The target was Enhancer of rudimentary homolog: MSHTILLVQPTKRPEGRTYADYESVNECMEGVCKMYEEHLKRMNPNSPSITYDISQLFDFVDDLADLSCLVYRADTQTYQPYNKDWIKEKIYVLLRRQAQQAGK

The starting nanobody, numbered sequentially along its chain like the target, was: QVQLQESGGGLVQPGGSLRLSCAASGSTKKYNPMGWYRQTPGNQRELVATITTFLTTEYADSLKGRFTISRENAENTVYLQMNSLKPEDTAIYYCKYEILRIGAPPLEYWGQGTQVTVSS

All structures and binding outcomes described here were computed, and none was measured in an experiment.

The first variant carried Lys29→Ser in CDR1, where the lysine had formed a salt bridge with target Asp53. The mutation merited a look, as it was predicted to improve binding, and the variant became the incumbent. Ser29 only grazed target Ser55. The salt bridge was evidently dispensable, perhaps because it did not repay the cost of ordering a long, flexible side chain.

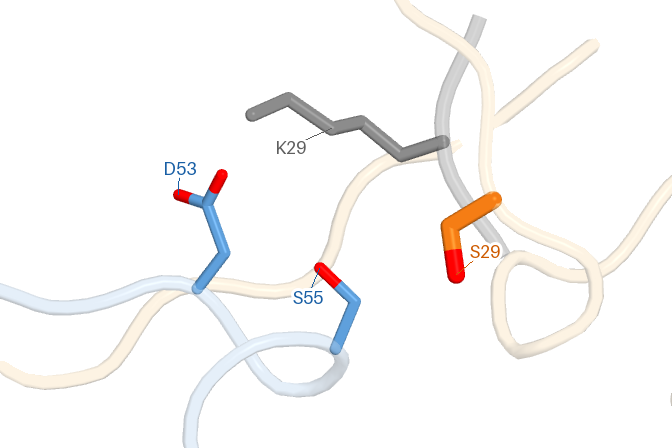
Lys29→Ser beside target Asp53 and Ser55, with the old side chain in gray, the new one in orange and target residues in blue. Dashes in these pictures mark polar contacts in a single prediction; the text follows the consensus of the predictions, so the two can differ.

Ile99→Leu/Leu100→Lys altered CDR3. Ile99 had rested against target Asp53, while Leu100 had packed on target Ile54, Tyr92 and Arg96 and shared a backbone hydrogen bond with Ile54. When both mutations were applied, modelled binding weakened sharply. The complex could not be placed reliably. A positive charge in a largely nonpolar site beside target Arg96 was a plausible cause, although neither mutation was tested alone.

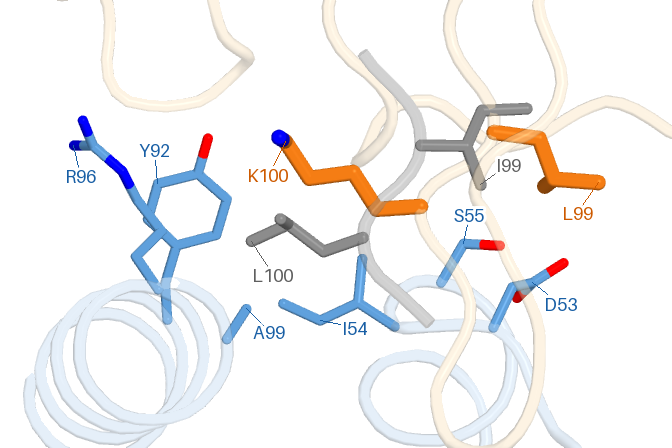
Ile99→Leu/Leu100→Lys with target Asp53, Ile54, Tyr92 and Arg96.

Phe54→Ser/Leu100→Tyr replaced the same leucine and a CDR2 phenylalanine that had lain against target Phe58, Lys88, Glu89 and Tyr92. With this pair, predicted affinity fell steeply. Ser54 made no consistent contact. Tyr100 kept the backbone bond but packed on target Tyr92, Arg96 and Ala99, no longer on Ile54. Lost nonpolar packing at either site could have been responsible.

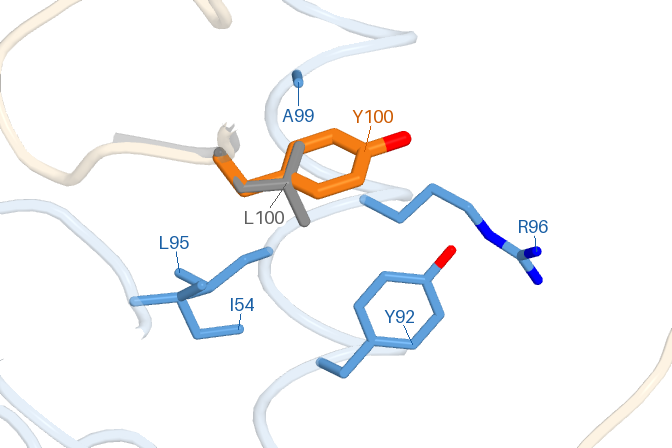
Leu100→Tyr with target Ile54, Tyr92, Arg96 and Ala99.

Tyr31→Leu/Phe54→Tyr changed that phenylalanine together with Tyr31 of CDR1, which had packed on target Ser55 and Phe58 and hydrogen-bonded to target Asp62 and Lys88. The combination was predicted to impair binding severely. Leu31 retained the packing without the hydrogen bonds, and Tyr54 lost touch with target Phe58. Both losses may have contributed.

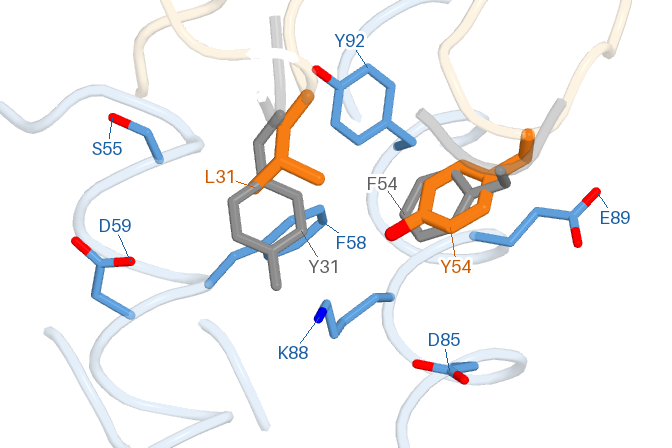
Tyr31→Leu/Phe54→Tyr with target Ser55, Phe58, Lys88, Glu89 and Tyr92.

Tyr31→Phe/Leu100→Phe removed the hydroxyl that could reach target Asp62 and Lys88 and enlarged the residue lying on target Ile54, Tyr92 and Arg96. Once these were introduced, binding was expected to weaken. Phe31 packed as before but formed no hydrogen bonds. Phe100 exchanged target Tyr92 for Leu95 and Ala99, while binder Pro33 also left Tyr92 and binder Ile102 gained target Ile54. The added packing apparently did not offset the losses.

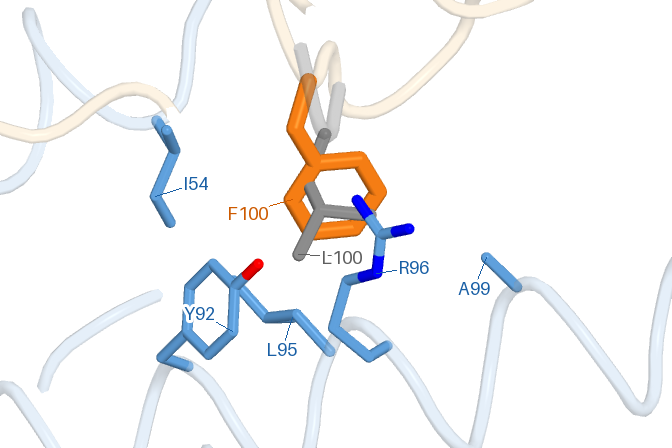
Leu100→Phe with target Ile54, Tyr92, Leu95, Arg96 and Ala99.

Asn32→Pro affected a CDR1 residue that had only brushed target Ile54. In this case, computed affinity dropped greatly. Pro32 had no stable contact, and the neighboring Tyr31 lost its hold on target Ser55, Phe58 and Asp62. Proline restricts the backbone and probably distorted the loop that presented the tyrosine.

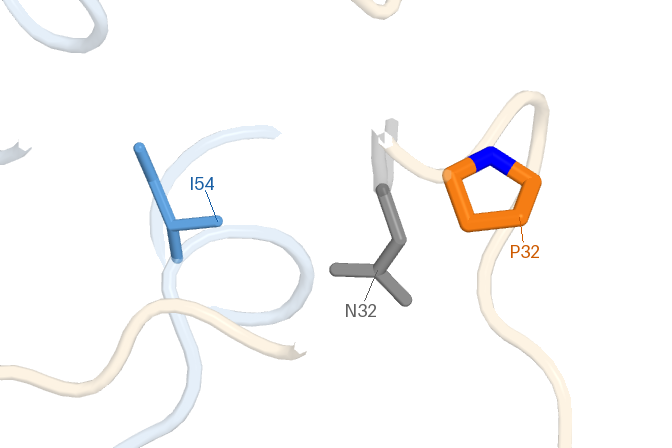
Asn32→Pro near target Ile54.

Phe54→Tyr, made alone, added a hydroxyl to the ring lying among target Phe58, Lys88, Glu89 and Tyr92. It was informative because it was predicted to impair binding. Tyr54 stayed on Lys88 and Glu89 but parted from both target aromatics, suggesting that the polar tip kept the ring from settling against them.

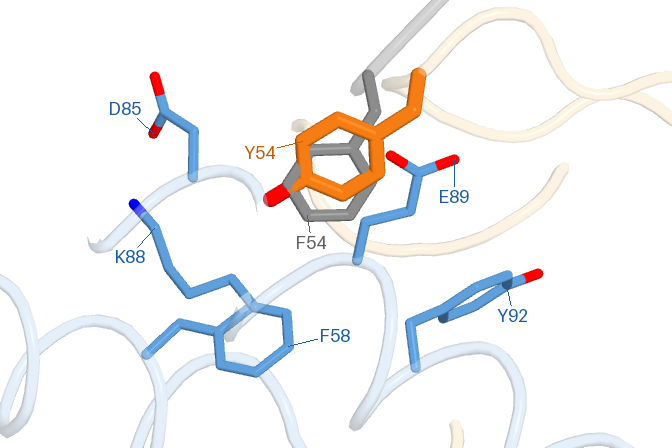
Phe54→Tyr with target Phe58, Lys88, Glu89 and Tyr92.

Leu100→Gln put a polar side chain of similar size in place of the one touching target Ile54, Tyr92 and Arg96. When it was applied, the modelled interaction weakened. Gln100 preserved the backbone bond and packing with Ile54 but lost Tyr92 and Arg96. The amide was probably a poor match for a surface suited to a hydrocarbon side chain.

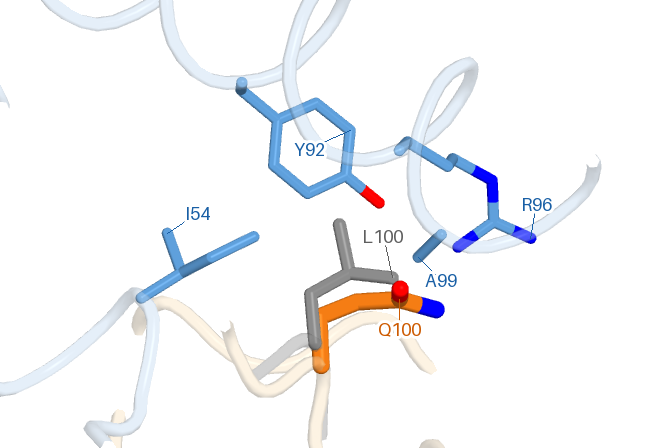
Leu100→Gln with target Ile54, Tyr92 and Arg96.

Ile102→Met altered a CDR3 residue that had packed on target Tyr52 and Leu95 and made a backbone hydrogen bond with Tyr52. With methionine, predicted affinity stayed about level, and the incumbent was retained. Met102 reproduced these contacts, so the site appeared to accept a nonpolar side chain of a different shape.

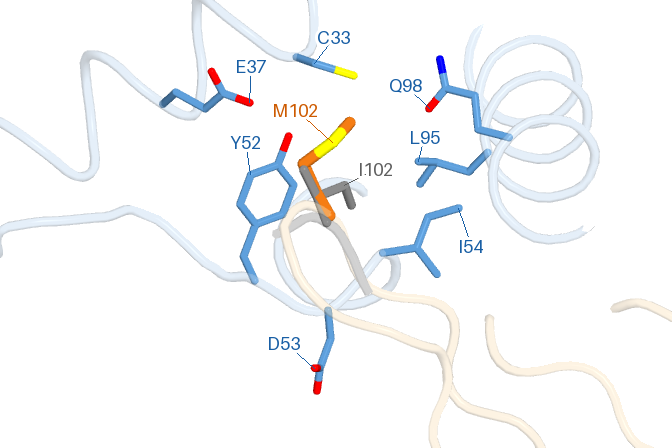
Ile102→Met with target Tyr52, Ile54 and Leu95.

Asn32→Tyr/Leu100→Ile changed the asparagine at the fringe of target Ile54 and the leucine spanning target Ile54, Tyr92 and Arg96. The pair was predicted to reduce binding. Tyr32 packed along target Asp53, Ile54 and Ser55 and hydrogen-bonded to Asp53 and Ser55, but binder Tyr31 lost its bond to target Lys88. Ile100 kept its backbone bond while its packing shifted from Ile54 to target Leu95. The new contacts may have come at the expense of more valuable ones.

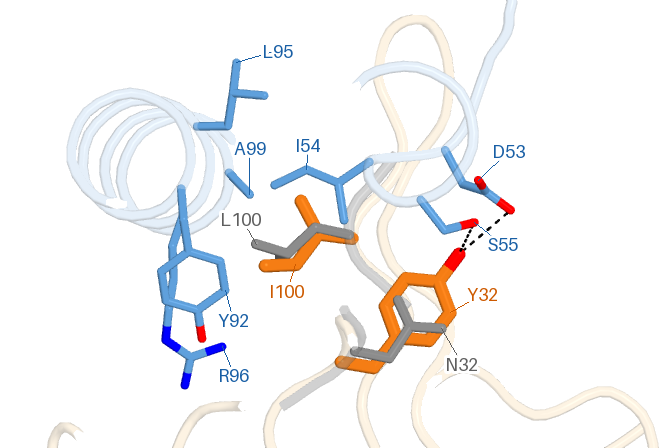
Asn32→Tyr/Leu100→Ile with target Asp53, Ile54, Ser55, Tyr92, Leu95 and Arg96.

Tyr31→Phe, on its own, deleted only the hydroxyl of the residue bonded to target Asp62 and Lys88. After this change, binding was expected to weaken greatly. Phe31 still packed on target Ser55 and Phe58, which pointed to the missing hydrogen bonds as the cause. The contacts did not explain why the penalty had been smaller alongside Leu100→Phe.

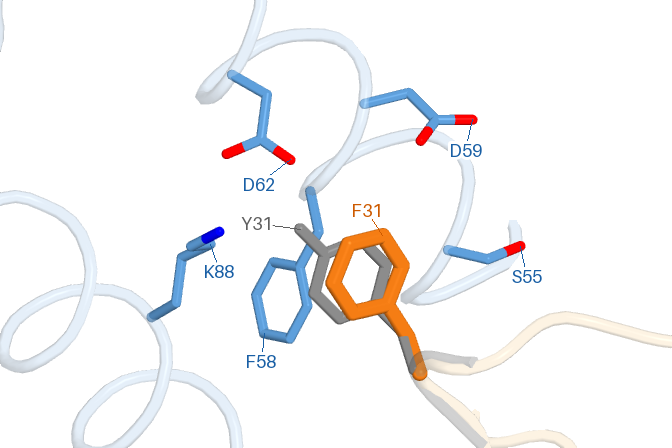
Tyr31→Phe with target Ser55, Phe58, Asp62 and Lys88.

Tyr31→Trp placed a larger ring at the same site, among target Ser55, Phe58, Asp62 and Lys88. With tryptophan, computed affinity decreased sharply. Trp31 packed on Ser55, Phe58 and Lys88 but formed neither hydrogen bond. Extra surface seemingly could not replace a well-placed hydroxyl.

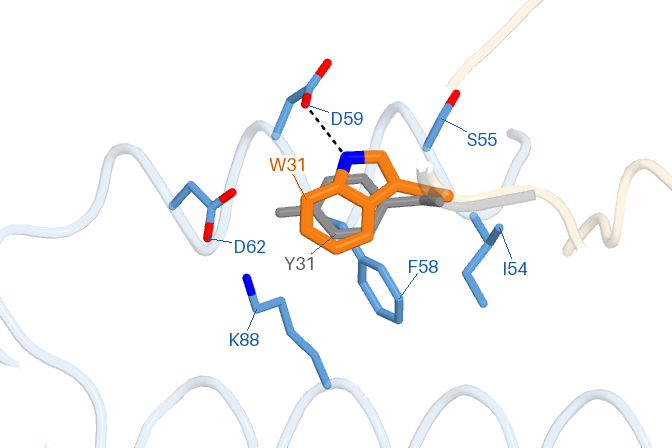
Tyr31→Trp with target Ser55, Phe58, Asp62 and Lys88.

Ser29→Asn enlarged the CDR1 residue that had skimmed target Ser55. The mutation was of interest because it was predicted to impair binding. Asn29 packed on Ser55 without gaining a hydrogen bond. Since serine had also outperformed lysine, the position seemed to prefer a small side chain.

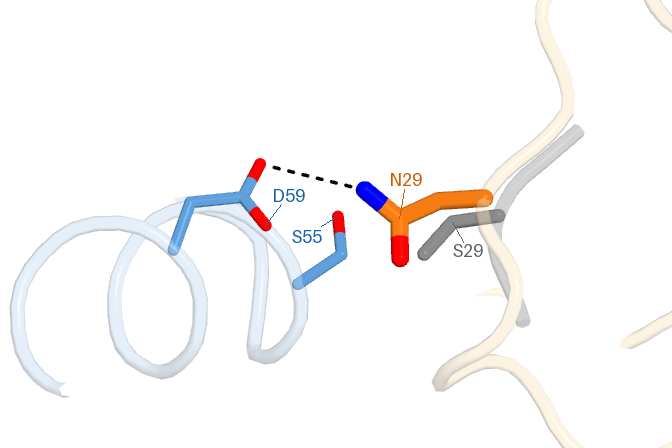
Ser29→Asn with target Ser55 and Asp59.

Phe54→Ser/Ile102→Phe removed the ring from target Phe58, Lys88, Glu89 and Tyr92 and introduced one where isoleucine had met target Tyr52 and Leu95. When both were applied, modelled binding weakened. Ser54 made only a hydrogen bond to Glu89. Phe102 kept the isoleucine's contacts and reached target Cys33, Ile54 and Leu57, and binder Leu100 gained Leu95. Losing the CDR2 ring may have outweighed these gains, but their separate effects were unresolved.

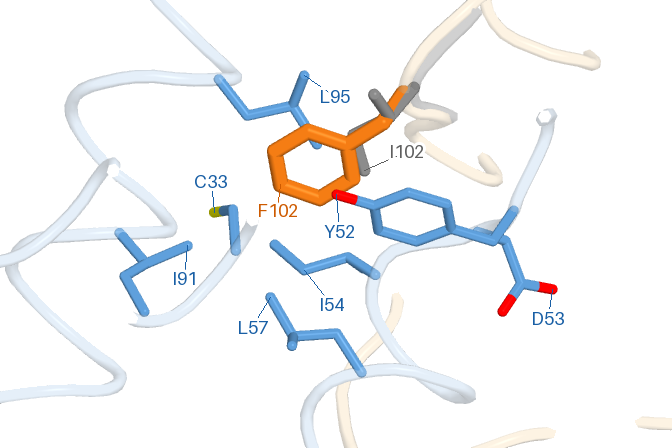
Ile102→Phe with target Cys33, Tyr52, Ile54, Leu57 and Leu95.

Pro33→Leu/Thr56→Asp replaced a CDR1 proline packed on target Tyr92 and a CDR2 threonine hydrogen-bonded to target Glu89. With these mutations, predicted affinity increased, and the variant became the incumbent. Leu33 hydrogen-bonded to Tyr92 through its backbone and packed on target Arg96. Binder Leu100 gained target Leu95 but lost Tyr92, and binder Ile102 gained target Ile54. Binder Tyr31 lost its bond to target Asp62, and binder Ile99 left target Asp53. Like charges also drew close, with Asp56 against Glu89 and binder Lys96 near target Arg96. Replacing proline frees a backbone NH, which may have helped, although neither mutation could be credited individually.

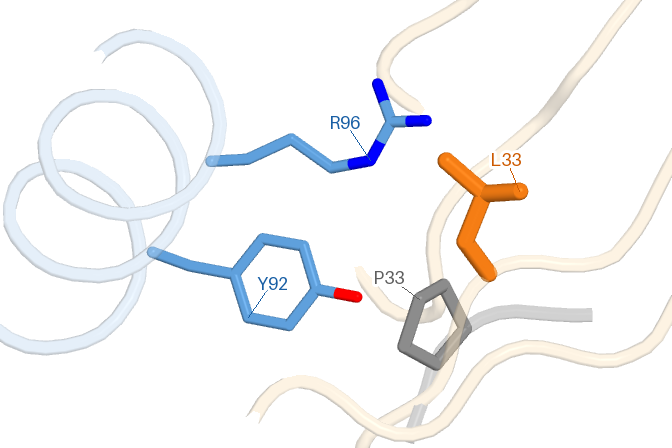
Pro33→Leu with target Tyr92 and Arg96.

Leu33→Glu put a negative charge on the residue that had packed on target Arg96 and bonded to target Tyr92. It was predicted to leave binding essentially unchanged, so leucine was kept. Glu33 retained both contacts and added a salt bridge to the arginine. Binder Thr50 also bonded to that arginine and binder Lys96 was no longer close to it, but binder Glu98 lost its own salt bridge there. Binder Leu100 traded packing on target Ile54 for Tyr92. One ion pair had apparently just replaced another.

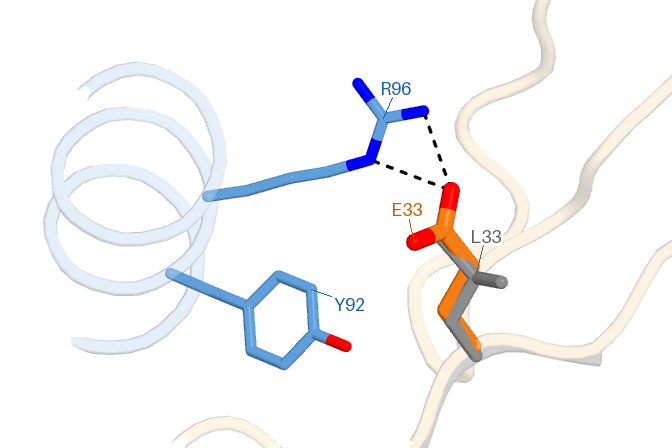
Leu33→Glu with target Tyr92 and Arg96.

Thr52→Asn changed a CDR2 residue that had packed on target Tyr92. When it was applied, modelled binding strengthened, and the variant became the incumbent. Asn52 also lay on Tyr92, and binder Leu100 regained contact with that ring. A subtle repacking may have been responsible, since the asparagine's own contacts did not explain the gain.

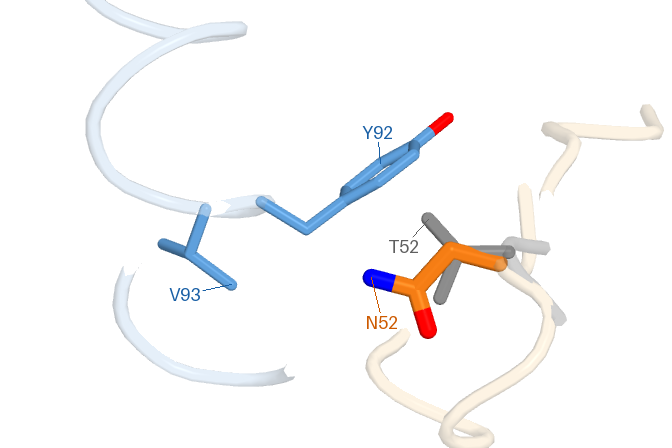
Thr52→Asn with target Tyr92 and Val93.

This variant, carrying Lys29→Ser/Pro33→Leu/Thr52→Asn/Thr56→Asp, was the best overall. It had a confidently modelled interface and was predicted to bind far better than the starting nanobody. Its sequence was: QVQLQESGGGLVQPGGSLRLSCAASGSTSKYNLMGWYRQTPGNQRELVATINTFLDTEYADSLKGRFTISRENAENTVYLQMNSLKPEDTAIYYCKYEILRIGAPPLEYWGQGTQVTVSS

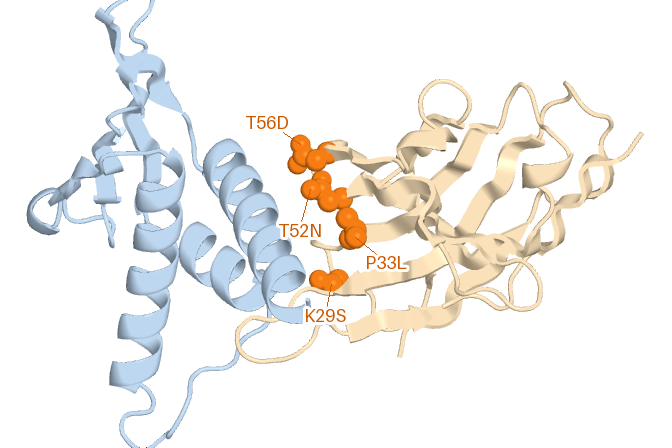
The final complex, with the target in pale blue, the binder in pale orange and side chains differing from the start as orange spheres.

The predictions favored a binder that paired its CDR3 backbone with target Tyr52 and Ile54 and covered the adjoining helical surface with nonpolar side chains. Leucine was preferred at binder position 100, spanning target Ile54, Tyr92, Leu95 and Arg96, while position 102 accepted isoleucine or methionine. Binder position 54 did best with phenylalanine against target Phe58 and Tyr92. Position 31 called for tyrosine, whose bond to target Lys88 persisted in the best design. Around target Tyr92 and Arg96, the favored binder residues were asparagine at 52 and leucine or glutamate at 33, the leucine having arrived together with Asp56. Serine was preferred at binder position 29.

The predictions argued against proline at binder position 32, loss of the Tyr31 hydroxyl, and polar replacements for binder Phe54 or Leu100. Extra contacts and salt bridges did not by themselves raise predicted affinity, particularly when they displaced existing interactions.